The starting design is an antibody Fv directed at an integron-associated effector binding protein domain-containing protein from Fulvivirgaceae. All structures and binding effects described here are computed, not measured. Residues are numbered sequentially along each chain.

Target: MEKITVQTPIQLVAKQVKTFPAGIGETFDHLANVLPHSMSRAYYGISWMEGEDIIYYAAAQQQHSEEIDQFALEPWTIESGDYLSITVLNWRSKTDSIKDVFHDLMQDKRIDDTKPCVEWYVSDYKMLCMIKLRDQ

Starting design: VH: QVQLVESGGGLIQPGGSLRLSCAVSGFTFSSYLMTWVRQAPGKGLEWVSVIENDGEPYYADSVVGRFTISRDNSKNTLYLQMNSLRAEDTAVYYCASGRFRRIFSVKIEYWGQGTLVTVSS VL: DIQMTQSPSTLSASVGDRVTITCRASQSIYDALAWYQQKPGKAPKLLIYDASTLQSGVPSRFSGSGSGTEFTLTISSLQPDDFATYYCQQLRNPPPWTFGQGTKVDIK

Here is the predicted structure of the unmutated complex.
């Protein structure tokens, strides 16, 4: 586990996966194939609990403000601050284990359990599972 | 039904220029990346260039500075401008199309039948 | 650039044989590999993508395996229609997206 600092808020364009857990892959595929500069974008998964339901958003880093309306997407912001993270290498072969990584993060008492689970897909090889730390 | 149809091939002298076109139908062209792949007579496949849906291009070292890939999304057409042609550019040129998958993965699915470029004196 | 080396360059096999073709990358490409079939005078046809995923409409006798630097295309029971040349291609982002030199399968 490592602390990582998000220096400035990260603006995203996002789409809810209303069929969760089905449809996650299709939603990321949609984002990558409609957005410009897709080879250079960062991609994110954002999720939290509402009651017994898991809410999941597939997202990409916003590059231009008009993308929300142009592509019928929703704005979402990753807050600045400190996050507790676990790096997952070779993540495509380990997708079934991502939930267990978040389970481990959630056992650390430093996390803010009111904040979402953040998946940051850095590259075809590396991703980060992150949850924001509580403020002092 | 998907169709990719190349045109513009022919015989040209070394140092000459040629422009290839690829007319596309059967899918939303603006959501696909487009690539050129060539095959010299009796040889294997060689990747030449790719262009993202927004026009961001990438080139093989063997053609960088001489070839320019472009697209016109309003006409569903991919182009390859080939300048300073050399004998080693002699090949059948295929256009092909692909999509992003699984965050950063790429699949090249649809292929044209090719157009022959012969560079000879 | 990532170099792709196929083996064998040619092979002869009988109908019904199990055929195995290998492709080696000069550095890890994880699972970013496709396999293509090409018949004389025809465009390449996608068989396998993401190293092991069978393309829609491709017979189930074709399979792909491997990750990292070593990959295999297997034809479990060779059919007359499988006489062709086979190519691997690495598709690691960013390009270049290099091909192996090809493997010609002759049916004996």
């Amino acid at each position: 586990m490592e602390k990582i600092t998000v220096q400035t808020p990260i603006q995203l364009v996002a789409k809810q996966v209303k069929t969760f857990p089905a449809g996650i892959g299709e939603t990321f595929d949609h984002l990558a194939n409609v957005l410009p500069h897709s080879m250079s974008r960062a991609y994110y998964g954002i999720s939290w609990m509402e009651g017994e339901d898991i809410i999941y958003y597939a997202a990409a880093q916003q590059q231009h403000s008009e993308e929300i309306d142009q592509f019928a997407l929703e704005p979402w912001t990753i807050e600045s601050g400190d996050y507790l993270s676990i790096t997952v290498l070779n993540w495509r072969s380990k997708t079934d284990s991502i939930k267990d990584v978040f389970h481990d993060l959630m056992q650390d008492k430093r996390i803010d359990d009111t904040k979402p689970c953040v998946e940051w897909y850095v590259s075809d090889y590396k991703m980060l599972c992150m949850i924001k730390l509580r403020d002092q | 039904q998907v169709q990719l149809v190349e045109s513009g091939g022919g015989l040209i002298q070394p140092g000459g220029s040629l422009r290839l076109s690829c007319a596309v139908s059967g899918f939303t062209f603006s959501s696909y990346l487009m690539t050129w792949v060539r095959q010299a007579p009796g040889k294997g496949l060689e990747w030449v260039s790719v262009i993202e849906n927004d026009g961001e291009p990438y080139y093989a070292d063997s053609v960088v500075g001489r070839f320019t890939i472009s697209r016109d999304n309003s006409k569903n057409t991919l182009y390859l401008q080939m300048n300073s042609l050399r004998a080693e550019d002699t090949a059948v040129y295929y256009c092909a199309s692909g999509r992003f998958r699984r965050i950063f993965s790429v699949k090249i699915e649809y292929w044209g039948q090719g157009t022959l470029v012969t560079v000879s004196s | 650039d990532i170099q792709m080396t196929q083996s064998p360059s040619t092979l002869s096999a009988s109908v019904g044989d199990r055929v195995t073709i290998t492709c080696r990358a000069s550095q890890s490409i994880y699972d970013a590999l496709a396999w293509y079939q090409q018949k004389p005078g025809k465009a390449p046809k996608l068989l396998i993508y993401d190293a092991s995923t069978l393309q829609s409409g491709v017979p189930s006798r074709f399979s792909g395996s491997g990750s990292g630097t070593e990959f295999t295309l297997t034809i479990s029971s060779l059919q007359p229609d499988d006489f062709a040349t086979y190519y691997c291609q690495q598709l690691r982002n960013p390009p270049p997206w290099t091909f192996g030199q090809g493997t010609k399968v002759d049916i004996k």

Heavy CDR-H3 lays Phe100 against the target's Ala32, Asn33, Ser38 and Met39, and sets Ile103 and Phe104 into an aromatic patch around target Tyr43 and Tyr121. CDR-H2 hydrogen-bonds along the target from Asn33 to Met39. The light chain also covers Met39 and adds salt bridges, from light Asp31 to target Arg92 and from light Arg92 to target Asp124.

The first mutant, heavy N53H with light A32L, is predicted to impair binding. Heavy Asn53 hydrogen-bonds to the backbone of target Asn33 and Leu35, whereas histidine bonds to Val34 and Leu35. Light Leu32 reaches target Arg92 and Asp124, while light Arg92 stops packing against Asp124. Added bulk may disturb these charged partners.

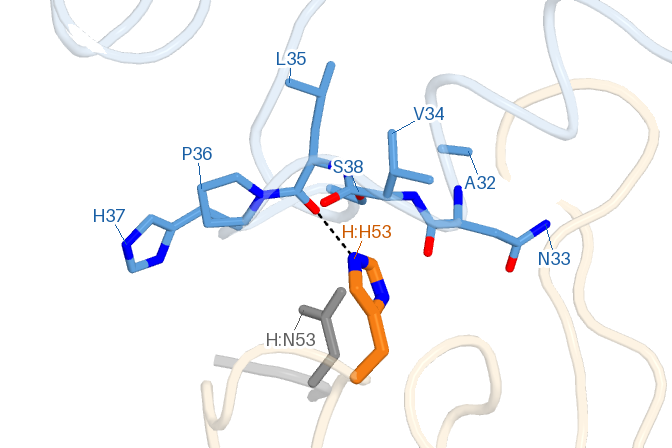
Heavy N53H beside target Ala32 through Ser38, with the old side chain gray, the new one orange and the target blue. Dashes in these pictures mark polar contacts in a single prediction; only those that persist from model to model count as bonds in the text.

With heavy E52N and light D31S, computed binding goes down sharply. No reliable pose emerges, so the new contacts are unknown. The mutant gives up both the heavy Glu52 carboxylate, which bonds to the backbone of target Ser38 and Met39, and the light-chain salt bridge to target Arg92.

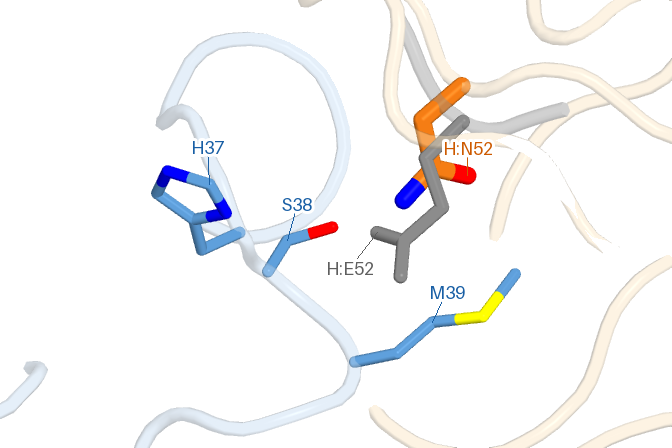
Heavy E52N with target His37, Ser38 and Met39.

Heavy R99S/F100I is expected to be a weaker binder. Serine hardly reaches target Asn33. Isoleucine keeps the backbone bond to Asn33 but loses the phenyl ring's contact with target Ser38. Heavy Ile103 and Phe104 also shed contacts, suggesting that the smaller side chains change how the loop sits.

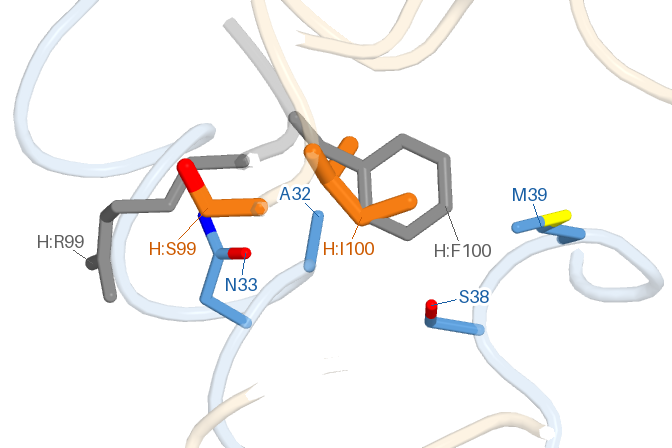
Heavy R99S/F100I with target Ala32, Asn33, Ser38 and Met39.

Heavy D54V/R99Y leaves predicted binding about the same. Valine still rests on target Pro36 but cannot hydrogen-bond to His37, and tyrosine only grazes target Asn33. The light Asp31 salt bridge also disappears, so these interactions seem individually nonessential.

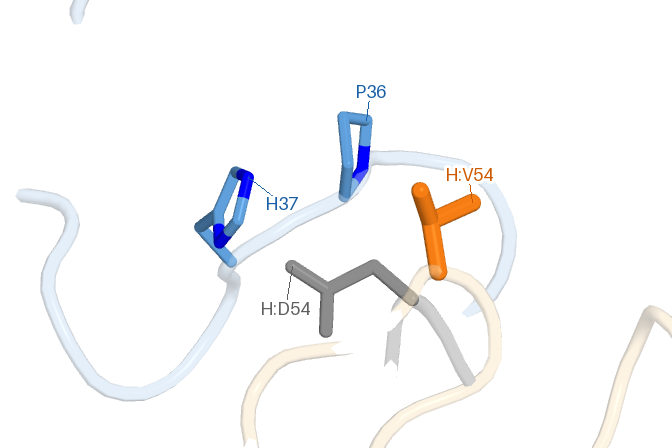
Heavy D54V with target Pro36 and His37.

Heavy Y58W/R99F is computed to be unfavorable. The new rings meet the same target residues as their predecessors, Met39 and Asn33 respectively. Light Arg92 loses its packing against target Asp124, but the contacts offer no clear explanation.

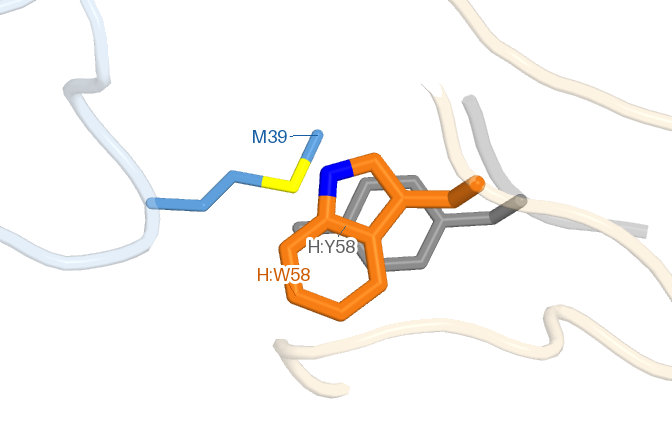
Heavy Y58W with target Met39.

For heavy S31D/E56A, computed binding is essentially unchanged. Heavy position 31 stays at the fringe, near target Asn33. Ala56 gains a backbone hydrogen bond to target His37, which Glu56 only brushed, while heavy Asp54 loses its own bond to that residue. The exchange may roughly balance.

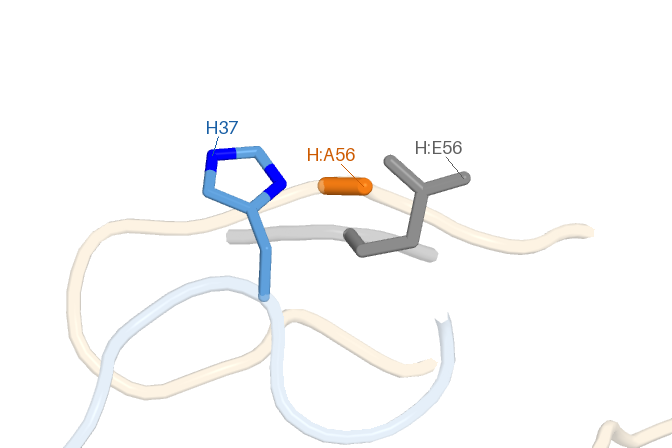
Heavy E56A with target His37.

Combining heavy F104H with light D31E is predicted to impair binding. Phe104 spreads across target Tyr43 and Tyr121 through Asp124. The smaller, more polar histidine bonds to the Tyr121 backbone but abandons Tyr43 and Val122, probably a poor trade on a hydrophobic surface. Light Glu31 keeps its charge but no longer forms the salt bridge to target Arg92.

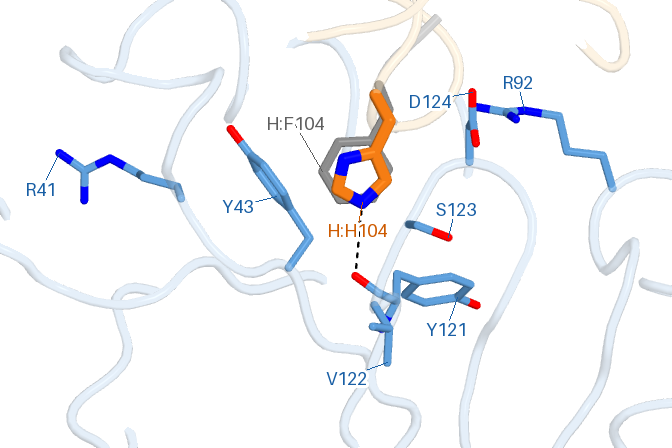
Heavy F104H with target Arg41, Tyr43, Arg92 and Tyr121 through Asp124.

Heavy S31G/I103G is expected to be a much weaker binder. Position 31 remains peripheral. Ile103, however, nestles among target Phe28, Tyr43, Trp91 and Tyr121, and glycine has no side chain to fill that space. Backbone bonds from heavy positions 102 and 103 to target Arg92 also vanish. An empty pocket and a looser loop are plausible causes.

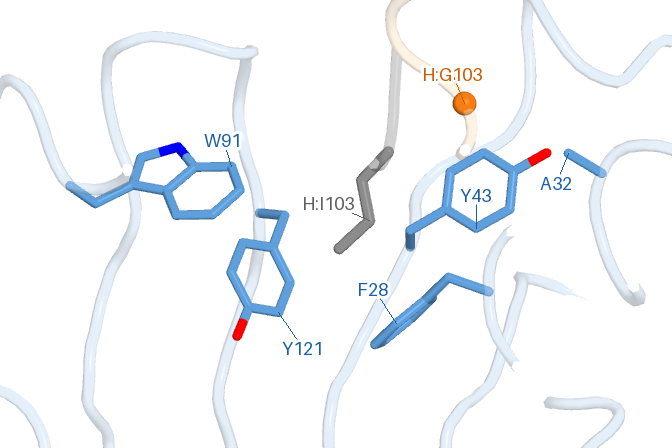
Heavy I103G with target Phe28, Ala32, Tyr43, Trp91 and Tyr121.

Heavy I103L with light N93Q is predicted to improve binding. Leucine keeps the same aromatic neighbors and the backbone bond to target Arg92, and heavy Phe104 now reaches target Trp91. Light Gln93, like the asparagine it replaces, lies against target Met39. Either substitution may refine the fit, and both are carried forward in the new running best.

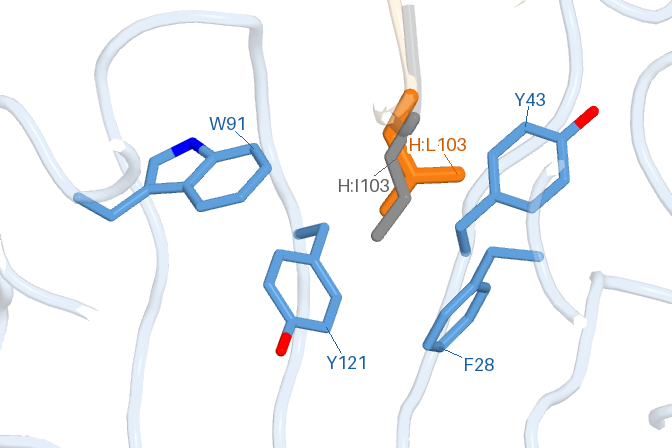
Heavy I103L with target Phe28, Tyr43, Trp91 and Tyr121.

Against this running best, heavy S31D/R102F is computed to be strongly unfavorable. Asp31 stays at the edge. Phe102 removes a positive charge close to target Arg92, keeps its backbone bonds and packs against target Gly25, Trp91 and Thr95 instead. Yet heavy Glu52 loses its bond to the target Met39 backbone, and heavy Ser105 loses one that the running best makes to target Arg92. Relieving an apparent repulsion need not help if the surrounding fit shifts.

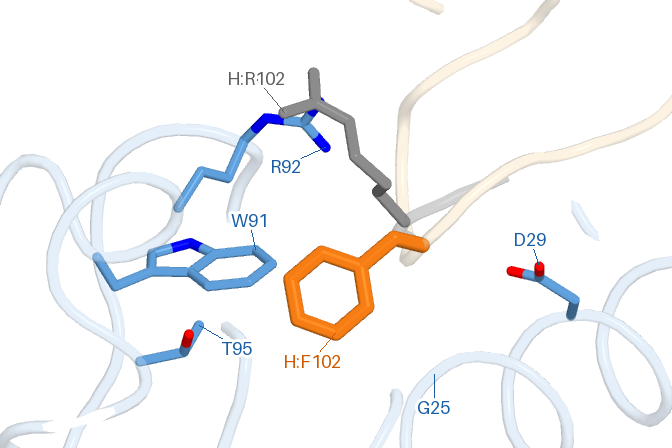
Heavy R102F with target Gly25, Asp29, Trp91, Arg92 and Thr95.

When heavy R101N is paired with light Y30W, computed binding goes down steeply. Heavy position 101 has little contact with target Asp29 before or after. Tryptophan retains the tyrosine's packing on target Asp124 and Tyr125 and adds a hydrogen bond to Asp124. Elsewhere, heavy Arg102 and Ser105 lose bonds to target Arg92, and light Pro95 leaves target Met39, losses that may outweigh the local gain.

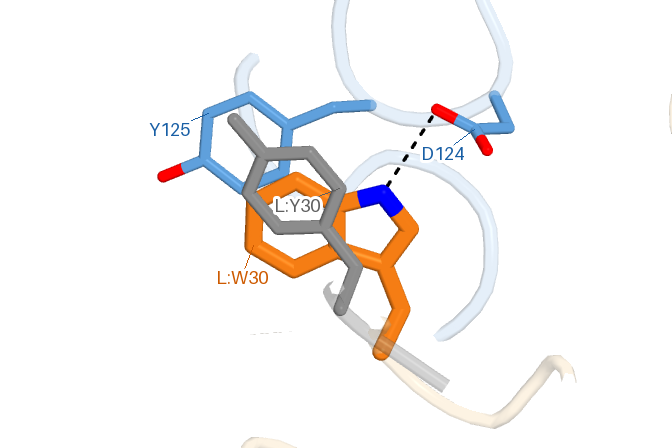
Light Y30W with target Asp124 and Tyr125.

Heavy F100K with light Y30F is predicted to impair binding severely. Lysine hydrogen-bonds to target Ser38 but stops packing on Asn33, and its charge may sit poorly beside target Ala32 and Met39. Light Phe30, lacking the hydroxyl, keeps target Tyr125 but loses Asp124. Heavy Glu52 and Ser105 again lose their respective bonds to target Met39 and Arg92.

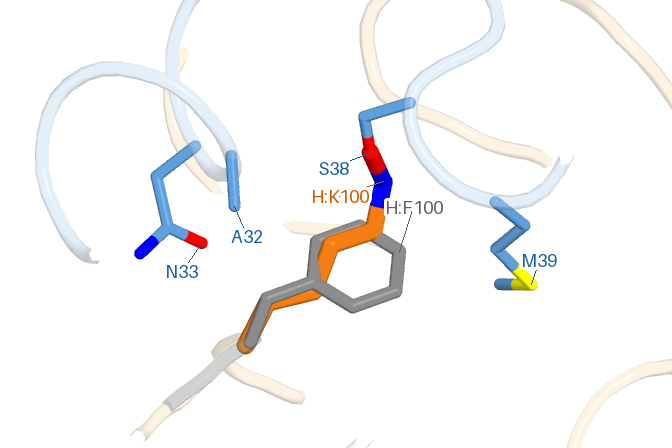
Heavy F100K with target Ala32, Asn33, Ser38 and Met39.

Heavy N53K/L103I makes little difference to predicted binding. Lysine trades the backbone bond with target Asn33 for bonds to Ala32, Leu35 and Ser38. Isoleucine occupies the same pocket as leucine, although heavy Phe104 loses target Trp91 and light Asp31 loses its salt bridge. Gains and losses may cancel, and the running best keeps Asn53 and Leu103.

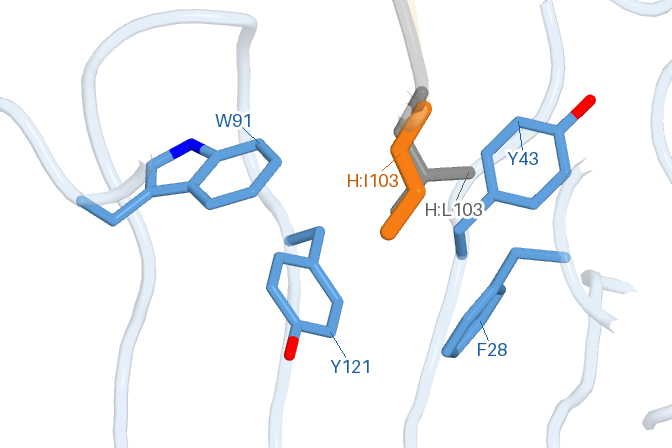
Heavy L103I with target Phe28, Tyr43, Trp91 and Tyr121.

Heavy E56D/S105G is expected to be a stronger binder. In the running best, Glu56 simply packs against target His37, while the shorter aspartate also hydrogen-bonds to it. Glycine gives up the Ser105 bond to target Arg92, so that bond is evidently dispensable, and the added flexibility may help CDR-H3 settle. Both substitutions are kept, though their contributions cannot be separated.

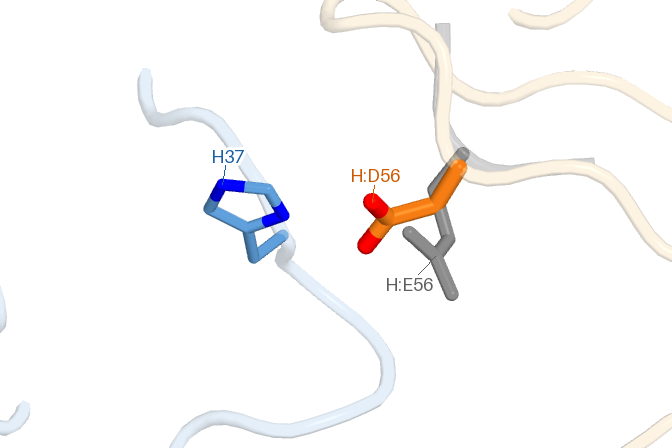
Heavy E56D with target His37.

The best design overall therefore carries heavy E56D/I103L/S105G and light N93Q. Its interface is modelled with confidence, and it is predicted to bind much more strongly than the starting design.

Final design: VH: QVQLVESGGGLIQPGGSLRLSCAVSGFTFSSYLMTWVRQAPGKGLEWVSVIENDGDPYYADSVVGRFTISRDNSKNTLYLQMNSLRAEDTAVYYCASGRFRRLFGVKIEYWGQGTLVTVSS VL: DIQMTQSPSTLSASVGDRVTITCRASQSIYDALAWYQQKPGKAPKLLIYDASTLQSGVPSRFSGSGSGTEFTLTISSLQPDDFATYYCQQLRQPPPWTFGQGTKVDIK

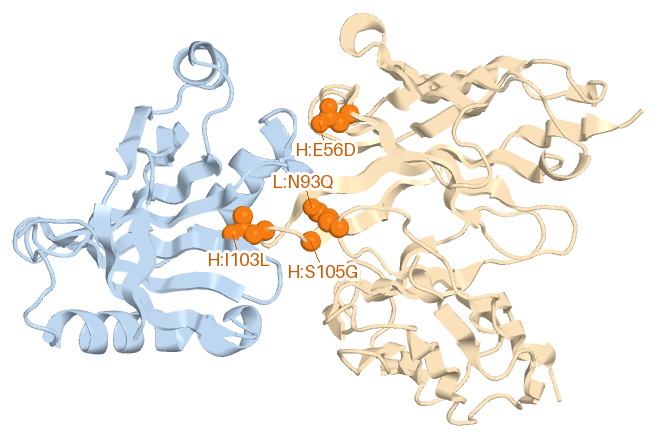
The final complex, with the target pale blue, the binder pale orange and the side chains that differ from the start as orange spheres.

Because the substitutions come in pairs, preferences at single positions remain inferences. The predictions favor a hydrophobic CDR-H3 tip: leucine or isoleucine at heavy 103 in the target's aromatic pocket, with phenylalanines at heavy 100, beside target Ala32 and Met39, and heavy 104, along target Tyr121 to Asp124. They also favor keeping the arginines at heavy 101 and 102. Along the target's His37 to Met39 stretch, they favor hydrogen-bonding carboxylates, notably heavy Glu52 and Asp56, with heavy Tyr58 and light Gln93, Pro95 and Trp97 covering Met39. Light Tyr30 and Arg92 suit the edge formed by target Asp124 and Tyr125, while heavy 54 appears more forgiving.

The changes to avoid, on these predictions, are emptying the aromatic pocket, replacing the CDR-H3 phenylalanines with smaller or polar residues, and enlarging side chains that already fit. Modest substitutions that preserve the existing packing fare best.